The target was an isochorismatase-like domain-containing protein from Bacillales.

Target sequence: MQRKTALLVIDVQVGIVEGPEIGPVFQKEDVLQTIKKLISTARSQSIPVVYVQDLDVAAQDSAEFQIHPEIAPLSDELVIRKKATDAFQLTELHKELQAREINHLAVVGCKTEYCVDTTCRRATTLGYDVTLVADAHSTTGNDVLSAERIIAHHNALLHGLDNVSGFVMVRHSGENVFEPTHDQYR

Starting antibody Fv, with heavy (H:) and light (L:) chains each numbered sequentially: VH: EVKLEESGAELVRPGASVTLSCAASGYEYGIVYFHWVKQPPVGGLEWIGTLDFHKGLTAYNQNFKGRATLTADKSSSTAYMELRSLTSEDSAVYYCTRRVIPIGFSPEELERYYWGQGTSVTVSS VL: DIQMTQSPSSLSASLGGKVTITCQSSQDISGSVGWYQHKPGKGPRLLIHYATTRQPDIPSRFSGSGSGRDYSFSISNLEPEDTATYYCLQDQSDPWTFGAGTKLELK

Co-folded model of the target and the binder:
């Protein structure tokens, strides 16, 4: 079966990216620019760009809740709002992706060890192959690990994570991440 | 500087197997792939397969599937290719390459490719 | 499989001159092309990555360009050590596929 890709942009919201309460994320300018370039490339190739917004970030009428203005969705691009860490949980995301015959996700966004991690793992249990873009997700640090160490750890850990019906491959934004490589390793 | 050292020349009979090695002398943290490439005496270069060094994932060119096996020894940073059921058409120089995909943030982050010097395999009766 | 059609098959050029080698892929490869120099007795050496990006320590007289299906590689101000065979390689899709090569000789 031919693979059909969507770019999934997870929680790239002003409050997470810029802070001060949740963010700022590590290397926010670099990660935003990488995500912006990936979105531009996806649009030029007619690859659907699907955004996720977390309702727990801030009040919906606040500036902090907004998807970051540098990567704002087009009027015809899908925006999914969630409360759970898992972008699929209690949302229309799976249904909307299936309606578009999507079976491969290129994943970018925030935060690496929360919504990005959880959503990547859940996608593979739902039958999606996942390409996590190594330089297009970020987070903040904690008392145990710096943000930089968390990002590197997750790239190493999630690469090859296999749930039988799908698995994660971690690739760099310099590659054509919208052309899946998963079937080569099956 | 990372160097790849490939095993020495092989002279083998038809029907035999050969195992070639490719040892890395330096380490870079990252997602590490080893690729194997055939250069026949006449004709162009041909990709044999790819090994994900740490995770053990393998991909093979259809022309070699079932005859080639790629493996890794993490303790010695060495990749291996076993090629079975050799014929005279397998006489070639075989290259390994090591590709490192960065896993952290770096402003000059590029994938890195390192090539071995090649191993000559001659299949004769 | 993605076919890479490389031309010319050989070139003869003068010191200080410029040469251009082309590769055309059988389908859009979105810049996933590398250019390699190969000298006898040595492994191939990557010069240009992702169509246009020179590797560290590669002189600026080596350059790459192109997009979609059409890619070019140029060497300006030719020097004697540039005598080699040059290959393009697509690595967007498995199997990796190489151009047939271009043998460059300096007069």
């Amino acid at each position: 079966m031919q693979r059909k890709t969507a770019l999934l942009v997870i929680d790239v919201q002003v409050g997470i990216v810029e802070g001060p309460e949740i963010g700022p994320v590590f290397q926010k300018e670099d990660v935003l620019q990488t995500i912006k370039k990936l979105i531009s490339t996806a649009r030029s190739q007619s690859i659907p760009v699907v955004y996720v917004q977390d309702l727990d970030v801030a009040a919906q009428d606040s500036a902090e809740f907004q998807i970051h203005p540098e990567i704002a969705p087009l009027s015809d691009e899908l925006v999914i709002r969630k409360k759970a860490t898992d972008a699929f949980q209690l949302t229309e995301l799976h249904k909307e992706l299936q309606a578009r015959e999507i079976n491969h996700l290129a994943v970018v966004g925030c935060k690496t060890e929360y919504c990005v991690d959880t959503t990547c793992r859940r996608a593979t249990t739902l039958g999606y192959d996942v390409t996590l873009v190594a330089d297009a997700h970020s987070t903040t640090g904690n008392d145990v690990l710096s943000a930089e160490r968390i990002i590197a750890h997750h790239n190493a850990l999630l690469h090859g994570l296999d749930n039988v019906s799908g698995f994660v491959m971690v690739r760099h934004s310099g590659e054509n991440v919208f052309e899946p490589t998963h079937d080569q390793y099956r | 500087e990372v160097k790849l050292e490939e095993s020495g020349a092989e002279l083998v009979r038809p029907g035999a197997s050969v195992t070639l090695s490719c040892a890395a002398s330096g380490y870079e943290y990252g997602i590490v792939y080893f690729h194997w490439v055939k250069q026949p005496p006449v004709g162009g270069l041909e990709w044999i397969g790819t090994l994900d060094f740490h995770k053990g994932l393998t991909a093979y060119n259809q022309n070699f599937k079932g005859r080639a096996t790629l493996t890794a020894d993490k303790s010695s940073s060495t990749a291996y290719m076993e090629l079975r059921s050799l014929t005279s058409e397998d006489s070639a120089v075989y290259y390994c390459t090591r590709r490192v995909i960065p896993i952290g943030f770096s402003p000059e982050e590029l994938e890195r490719y390192y090539w071995g010097q090649g191993t000559s395999v001659t299949v004769s009766s | 499989d993605i076919q890479m059609t490389q031309s010319p098959s050989s070139l003869s050029a003068s010191l200080g001159g410029k040469v251009t080698i082309t590769c055309q892929s059988s389908q859009d490869i979105s810049g996933s092309v590398g250019w390699y120099q190969h000298k006898p007795g040595k492994g191939p050496r990557l010069l240009i990555h992702y169509a246009t990006t020179r590797q560290p320590d590669i002189p600026s007289r080596f350059s790459g360009s192109g997009s979609g299906r059409d890619y070019s590689f140029s060497i300006s101000n030719l020097e004697p050590e540039d005598t080699a065979t040059y290959y393009c390689l697509q690595d967007q899709s498995d199997p990796w596929t190489f151009g047939a090569g271009t043998k460059l000789e300096l007069k």

All structures and outcomes described here were predicted by a model, and none was measured.

Trial 1 applied H:p.Ala59Asn/H:p.Ile101Asn to the starting design, the initial reference. H:Ala59 lay against Gln184 and Tyr185 (residues without a prefix are the target's), while H:Ile101 grazed His172 and Glu175. The calculation strongly disfavored the pair. No reliable binding mode emerged, possibly because a polar amide fitted poorly at one or both formerly nonpolar positions.

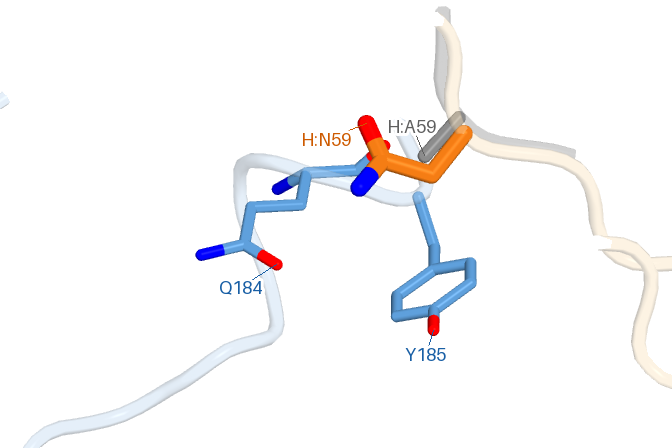
H:p.Ala59Asn beside Gln184 and Tyr185, with the old side chain in gray, the new in orange and target residues in blue. These views use one predicted model apiece and draw its polar contacts as dashes; the description keeps to bonds found in a majority of the models.

Trial 2 tested H:p.Tyr33Gln/H:p.Leu57Asp. Both original residues rested on Tyr185, and H:Tyr33 also hydrogen-bonded to His159. These edits were expected to hurt severely. The antibody could not be placed with confidence, perhaps because polar groups had replaced the hydrophobic cover of Tyr185.

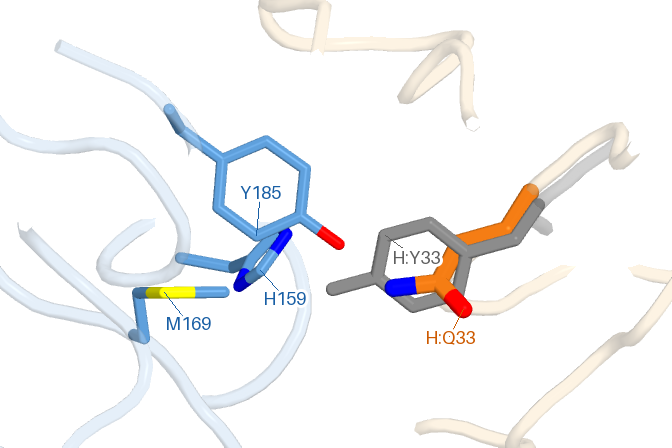
H:p.Tyr33Gln, overlaid on the reference pose, with His159, Met169 and Tyr185.

In trial 3, H:p.Asp52Glu/H:p.Leu57Lys altered a hydrogen-bond partner of His159 and the leucine on Tyr185. The variant was heavily disfavored. Its position on the target was uncertain, and either the longer acid or a charge beside the aromatic ring could have been responsible.

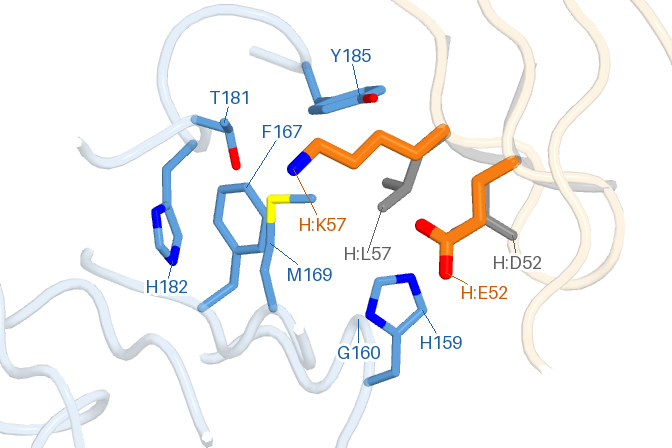
H:p.Asp52Glu/H:p.Leu57Lys, overlaid on the reference pose, near His159, Phe167 and Tyr185.

Trial 4 introduced L:p.Pro95Leu at a CDR-L3 proline with no consistent target contact. The edit was expected to hurt. Leucine reached Gln184, while L:Asp94 moved from Gln184 to Thr181. L:Tyr50 gained a hydrogen bond to the Glu175 backbone and L:Gln92 met Glu179, but H:Lys55 lost its bond to the Ala156 backbone. The rearrangement may have cost more than the new packing returned.

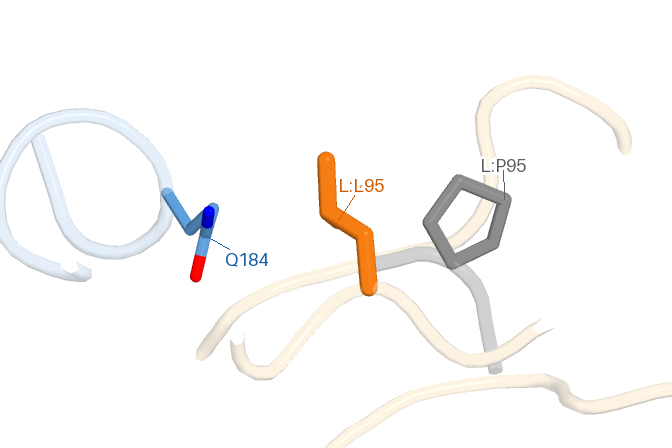
L:p.Pro95Leu with Gln184.

Trial 5 made the edit H:p.Ile103Leu in CDR-H3, where isoleucine contacted Ala152 and Asn155 and hydrogen-bonded to the latter through its backbone. The calculation favored the variant, which became the reference. Leucine kept these interactions and added Ala156. Branching farther from the backbone probably let it cover more of this helix.

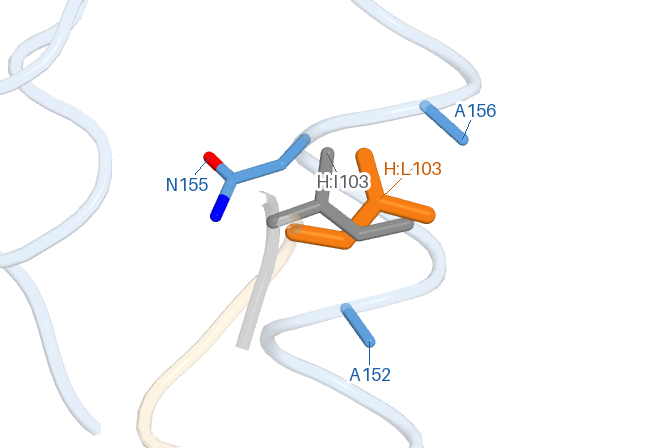
H:p.Ile103Leu with Ala152, Asn155 and Ala156.

In trial 6, H:p.Arg99Asn replaced the arginine that formed a salt bridge with Glu175. The prediction was essentially unchanged, and the reference was retained. Asparagine made no lasting contact, suggesting that the ion pair had contributed little, as is common when water competes for both charges.

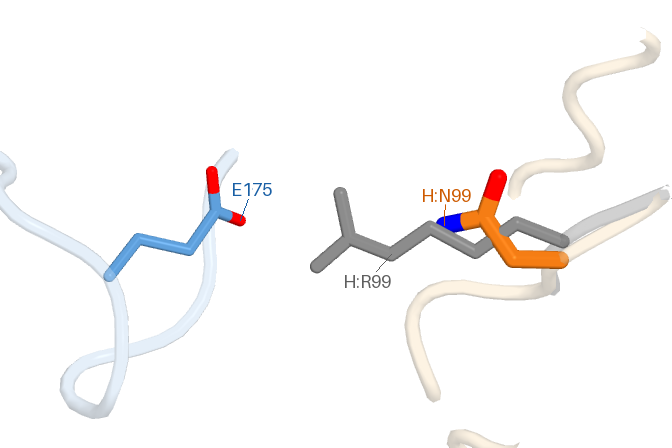
H:p.Arg99Asn with Glu175.

Trial 7 combined H:p.Ile31Leu/H:p.Leu103Val. H:Ile31 sat against His159 and Val170, and H:Leu103 against Ala152, Asn155 and Ala156. A large penalty was predicted. H:Leu31 kept the same partners, whereas the shorter H:Val103 lost Ala156. That loss was consistent with a need for reach at position 103, although a poorer fit at 31 could not be excluded.

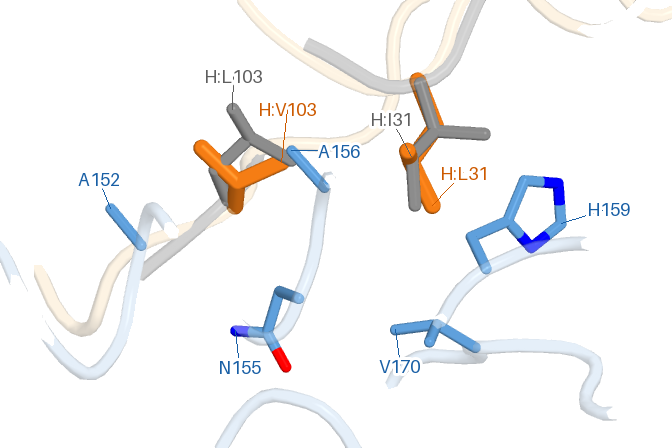
H:p.Ile31Leu/H:p.Leu103Val with Ala152, Asn155, Ala156, His159 and Val170.

Trial 8 examined H:p.Leu57Asn, at the CDR-H2 leucine resting on Tyr185. The calculation strongly disfavored it. No dependable pose remained. Because asparagine is close to leucine in size, this single edit pointed to a need for nonpolar character at this position.

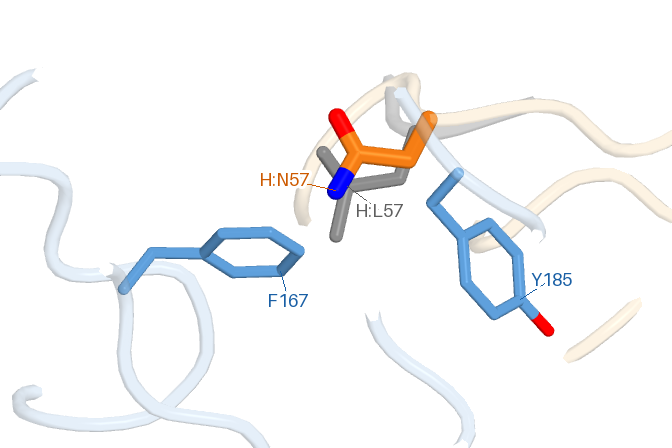
H:p.Leu57Asn, overlaid on the reference pose, with Phe167 and Tyr185.

Trial 9 tested H:p.Leu103Asn/H:p.Phe105Ile. The leucine covered Ala152, Asn155 and Ala156, and the phenylalanine lay among Phe26, Gln27, Asp135 and Ile151. Together the edits were expected to hurt. H:Asn103 kept the backbone hydrogen bond but packed only against Ala152. H:Ile105 lost Phe26 while picking up Val31 and Ser138, and H:Pro107 met Asp30. These additions apparently did not make up for reduced helix coverage, the missing aromatic contact, or both.

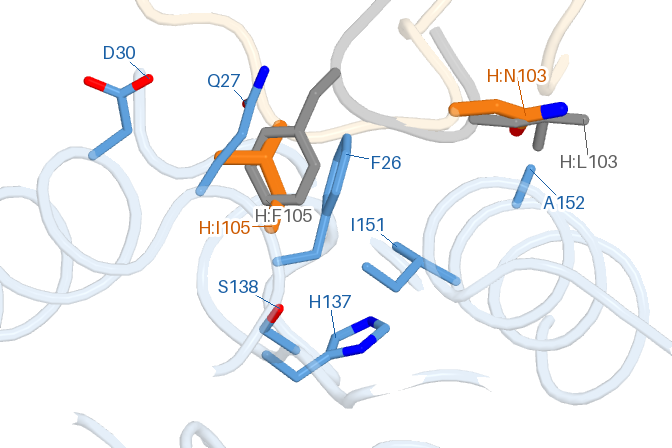
H:p.Leu103Asn/H:p.Phe105Ile near Phe26, Gln27, Ile151 and Ala152.

In trial 10, H:p.Thr50Leu/H:p.Leu57Ser changed two residues that both touched Tyr185. The result was strongly disfavored. The model found no convincing placement, as with the other polar replacements of H:Leu57, though crowding by H:Leu50 may also have contributed.

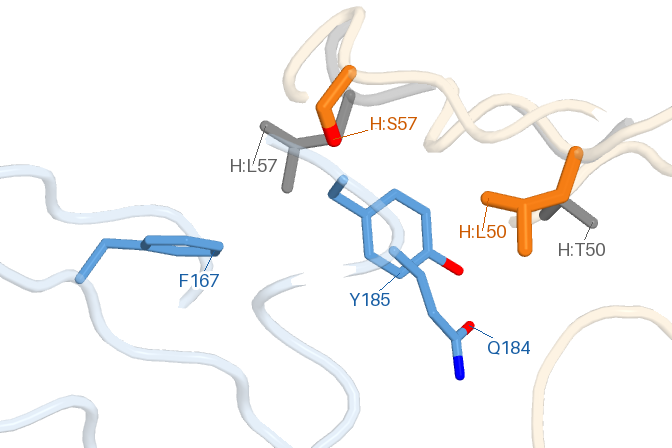
H:p.Thr50Leu/H:p.Leu57Ser, overlaid on the reference pose, with Phe167, Gln184 and Tyr185.

Trial 11 varied the same neighbors of Tyr185 with H:p.Thr50Val/H:p.Leu57Tyr. This pair was expected to hurt considerably. Both new residues touched Tyr185, and H:Tyr57 also lay against Gly160 and hydrogen-bonded to its backbone, but H:Phe105 lost Ile151. The bulkier ring may have unseated the heavy chain, although the contacts did not clearly explain so large a penalty.

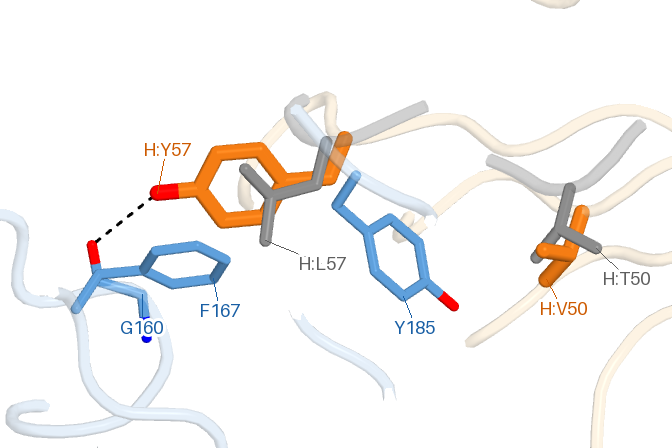
H:p.Thr50Val/H:p.Leu57Tyr with Gly160, Phe167 and Tyr185.

Trial 12 placed H:p.Ile31Tyr in CDR-H1, where isoleucine contacted His159 and Val170. The edit was heavily disfavored by the calculation. The complex could no longer be modelled confidently, plausibly because the ring was too large for the space.

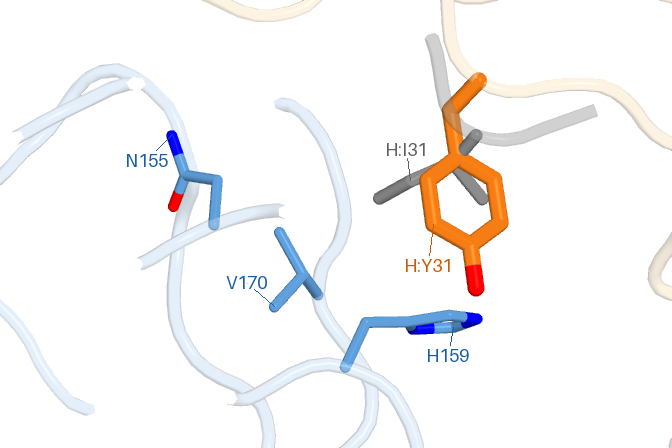
H:p.Ile31Tyr, overlaid on the reference pose, with Asn155, His159 and Val170.

Trial 13 applied H:p.Tyr33Thr to a tyrosine that, in the current reference, leaned on Tyr185. It was expected to hurt badly. Threonine made no consistent target contact, and H:Lys55 lost its hydrogen bond to the Ala156 backbone. Together with trial 2, this suggested that the aromatic ring both filled space and supported neighboring contacts.

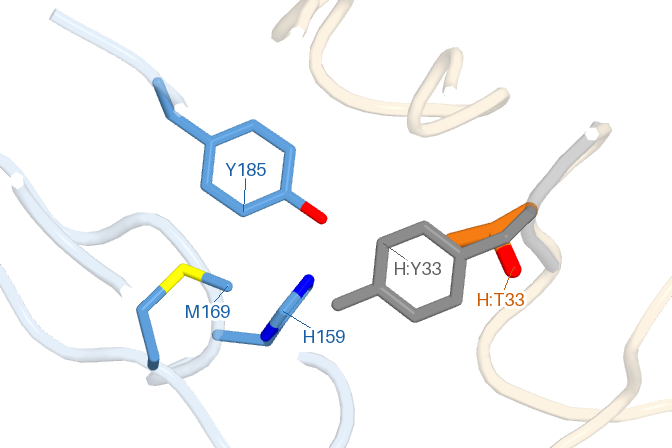
H:p.Tyr33Thr with His159, Met169 and Tyr185.

Trial 14 tested L:p.Asp94Gly/L:p.Pro95Leu. The aspartate touched Gln184, and the proline had no regular partner. The calculation favored the combination, and it was adopted as the reference. The pose shifted, with L:Leu95 settling against Thr181, Gln184 and Tyr185 and L:Gly94 just brushing Tyr185. L:Gln92 hydrogen-bonded to Arg171, the L:Asp28 backbone bonded to Asn176, and L:Ser30 also contacted Asn176, while the H:Arg99 salt bridge disappeared. Since the leucine alone had been disfavored on the earlier reference, glycine may have supplied the room or flexibility needed to seat it.

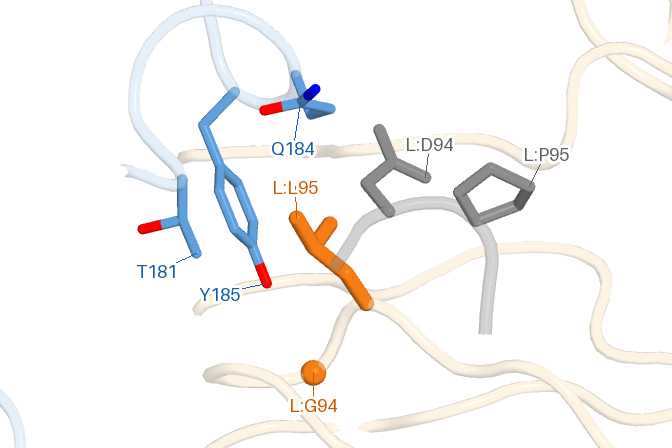
L:p.Asp94Gly/L:p.Pro95Leu with Thr181, Gln184 and Tyr185, the old binder overlaid on the new pose.

In trial 15, L:p.Gln92Ser/L:p.Leu95Phe replaced the glutamine bonded to Arg171 and the Asn176 backbone, along with the leucine on Thr181, Gln184 and Tyr185. The variant was disfavored. L:Ser92 merely grazed Thr181, L:Phe95 retained only Gln184, and H:Lys55 lost its bond to the Leu157 backbone. L:Ser32, L:Tyr50 and L:Ser93 gained contacts with Asn176, Glu175 and Thr181, respectively, but these seemingly did not offset the lost hydrogen bonds and packing.

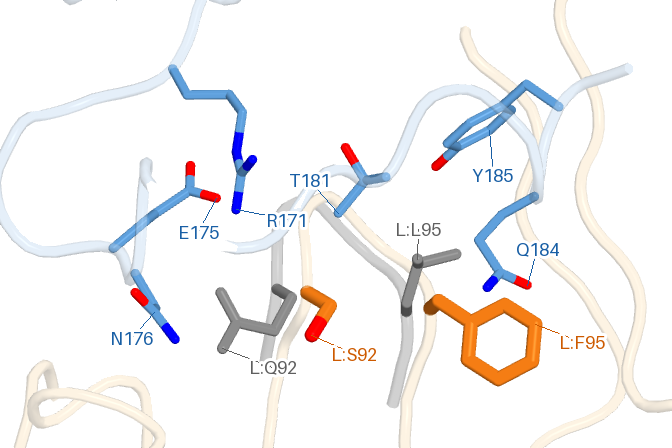
L:p.Gln92Ser/L:p.Leu95Phe near Arg171, Asn176, Thr181, Gln184 and Tyr185.

Trial 16 combined L:p.Asp28Glu/L:p.Leu95Ile. The aspartate bonded to Asn176 through its backbone, and the leucine contacted Thr181, Gln184 and Tyr185. The calculation was indifferent, so the reference stood. Both replacements preserved these interactions, although L:Gln92 lost its bond to Arg171. A backbone contact can survive a side-chain swap, and isoleucine probably offered a similar aliphatic surface.

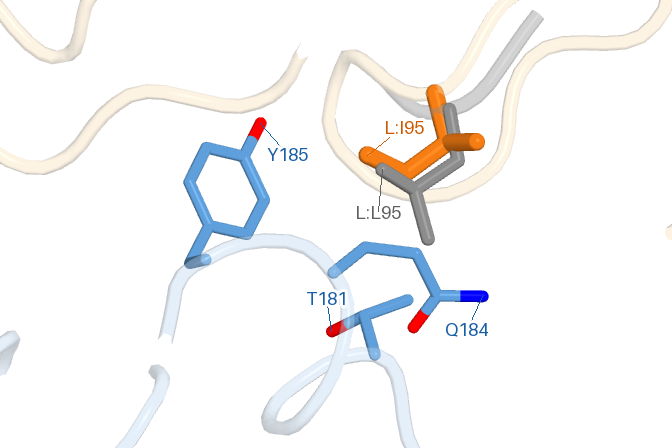
L:p.Leu95Ile with Thr181, Gln184 and Tyr185.

Trial 17 tested H:p.Thr58Ile/L:p.Ser30Gly. The threonine skimmed Gln184 and Tyr185, and the serine rested on Asn176. The edits were expected to help and were carried forward. H:Ile58 remained peripheral, and L:Gly30 lightly touched Gly174, Glu175 and Asn176. Nearby, L:Asp28 gained a hydrogen bond to Gln45, while L:Ser32 formed a backbone-to-backbone bond with Gly174 and lay against Glu175. Glycine may have let CDR-L1 approach more closely, but neither edit was tested alone.

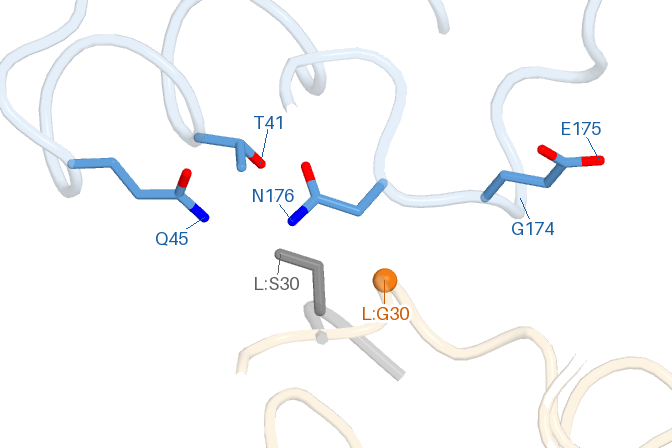
L:p.Ser30Gly near Gln45, Gly174, Glu175 and Asn176.

The best design overall carried H:p.Thr58Ile/H:p.Ile103Leu/L:p.Ser30Gly/L:p.Asp94Gly/L:p.Pro95Leu. The calculation strongly favored it over the starting design and placed its interface with confidence.

Final sequence: VH: EVKLEESGAELVRPGASVTLSCAASGYEYGIVYFHWVKQPPVGGLEWIGTLDFHKGLIAYNQNFKGRATLTADKSSSTAYMELRSLTSEDSAVYYCTRRVIPLGFSPEELERYYWGQGTSVTVSS VL: DIQMTQSPSSLSASLGGKVTITCQSSQDIGGSVGWYQHKPGKGPRLLIHYATTRQPDIPSRFSGSGSGRDYSFSISNLEPEDTATYYCLQDQSGLWTFGAGTKLELK

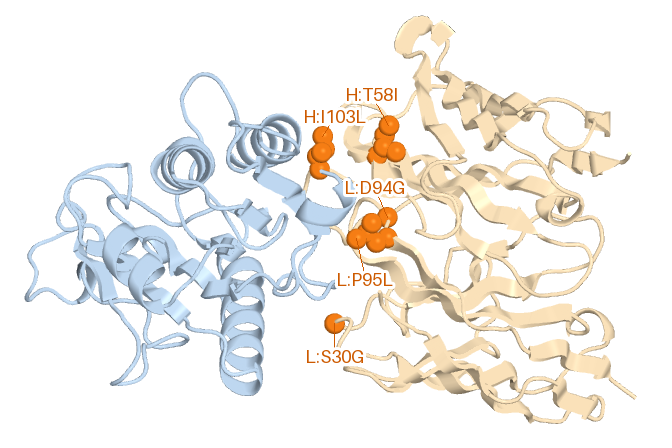
The final complex, with the target in pale blue, the binder in pale orange and side chains differing from the start as orange spheres.

In sum, the predictions favored hydrophobic side chains of the appropriate shape at the main contact sites. Around Tyr185, these were leucine at H:57, which also reached Phe167, tyrosine at H:33, and leucine or isoleucine at L:95 following a glycine at L:94. Isoleucine at H:31 suited His159 and Val170, and leucine at H:103 best covered Ala152, Asn155 and Ala156. Phenylalanine at H:105 occupied the patch around Phe26 and Ile151, though it was never varied alone.

Polar contacts in the favored design ran from H:Asp52 to His159, from H:Lys55 to the backbone of Ala156, Leu157 and His159, and from L:Gln92 and L:Ser93 to Arg171. CDR-L1, with glycine at L:30, lay close along the loop from Gly174 to Asn176, whereas the salt bridge to Glu175 appeared dispensable. The predictions argued against polar or charged residues at H:57, small ones at H:33 and tyrosine at H:31. Variants with aromatic rings at H:57 or L:95, or with shorter or polar side chains at H:103, were also disfavored, although each carried a second edit.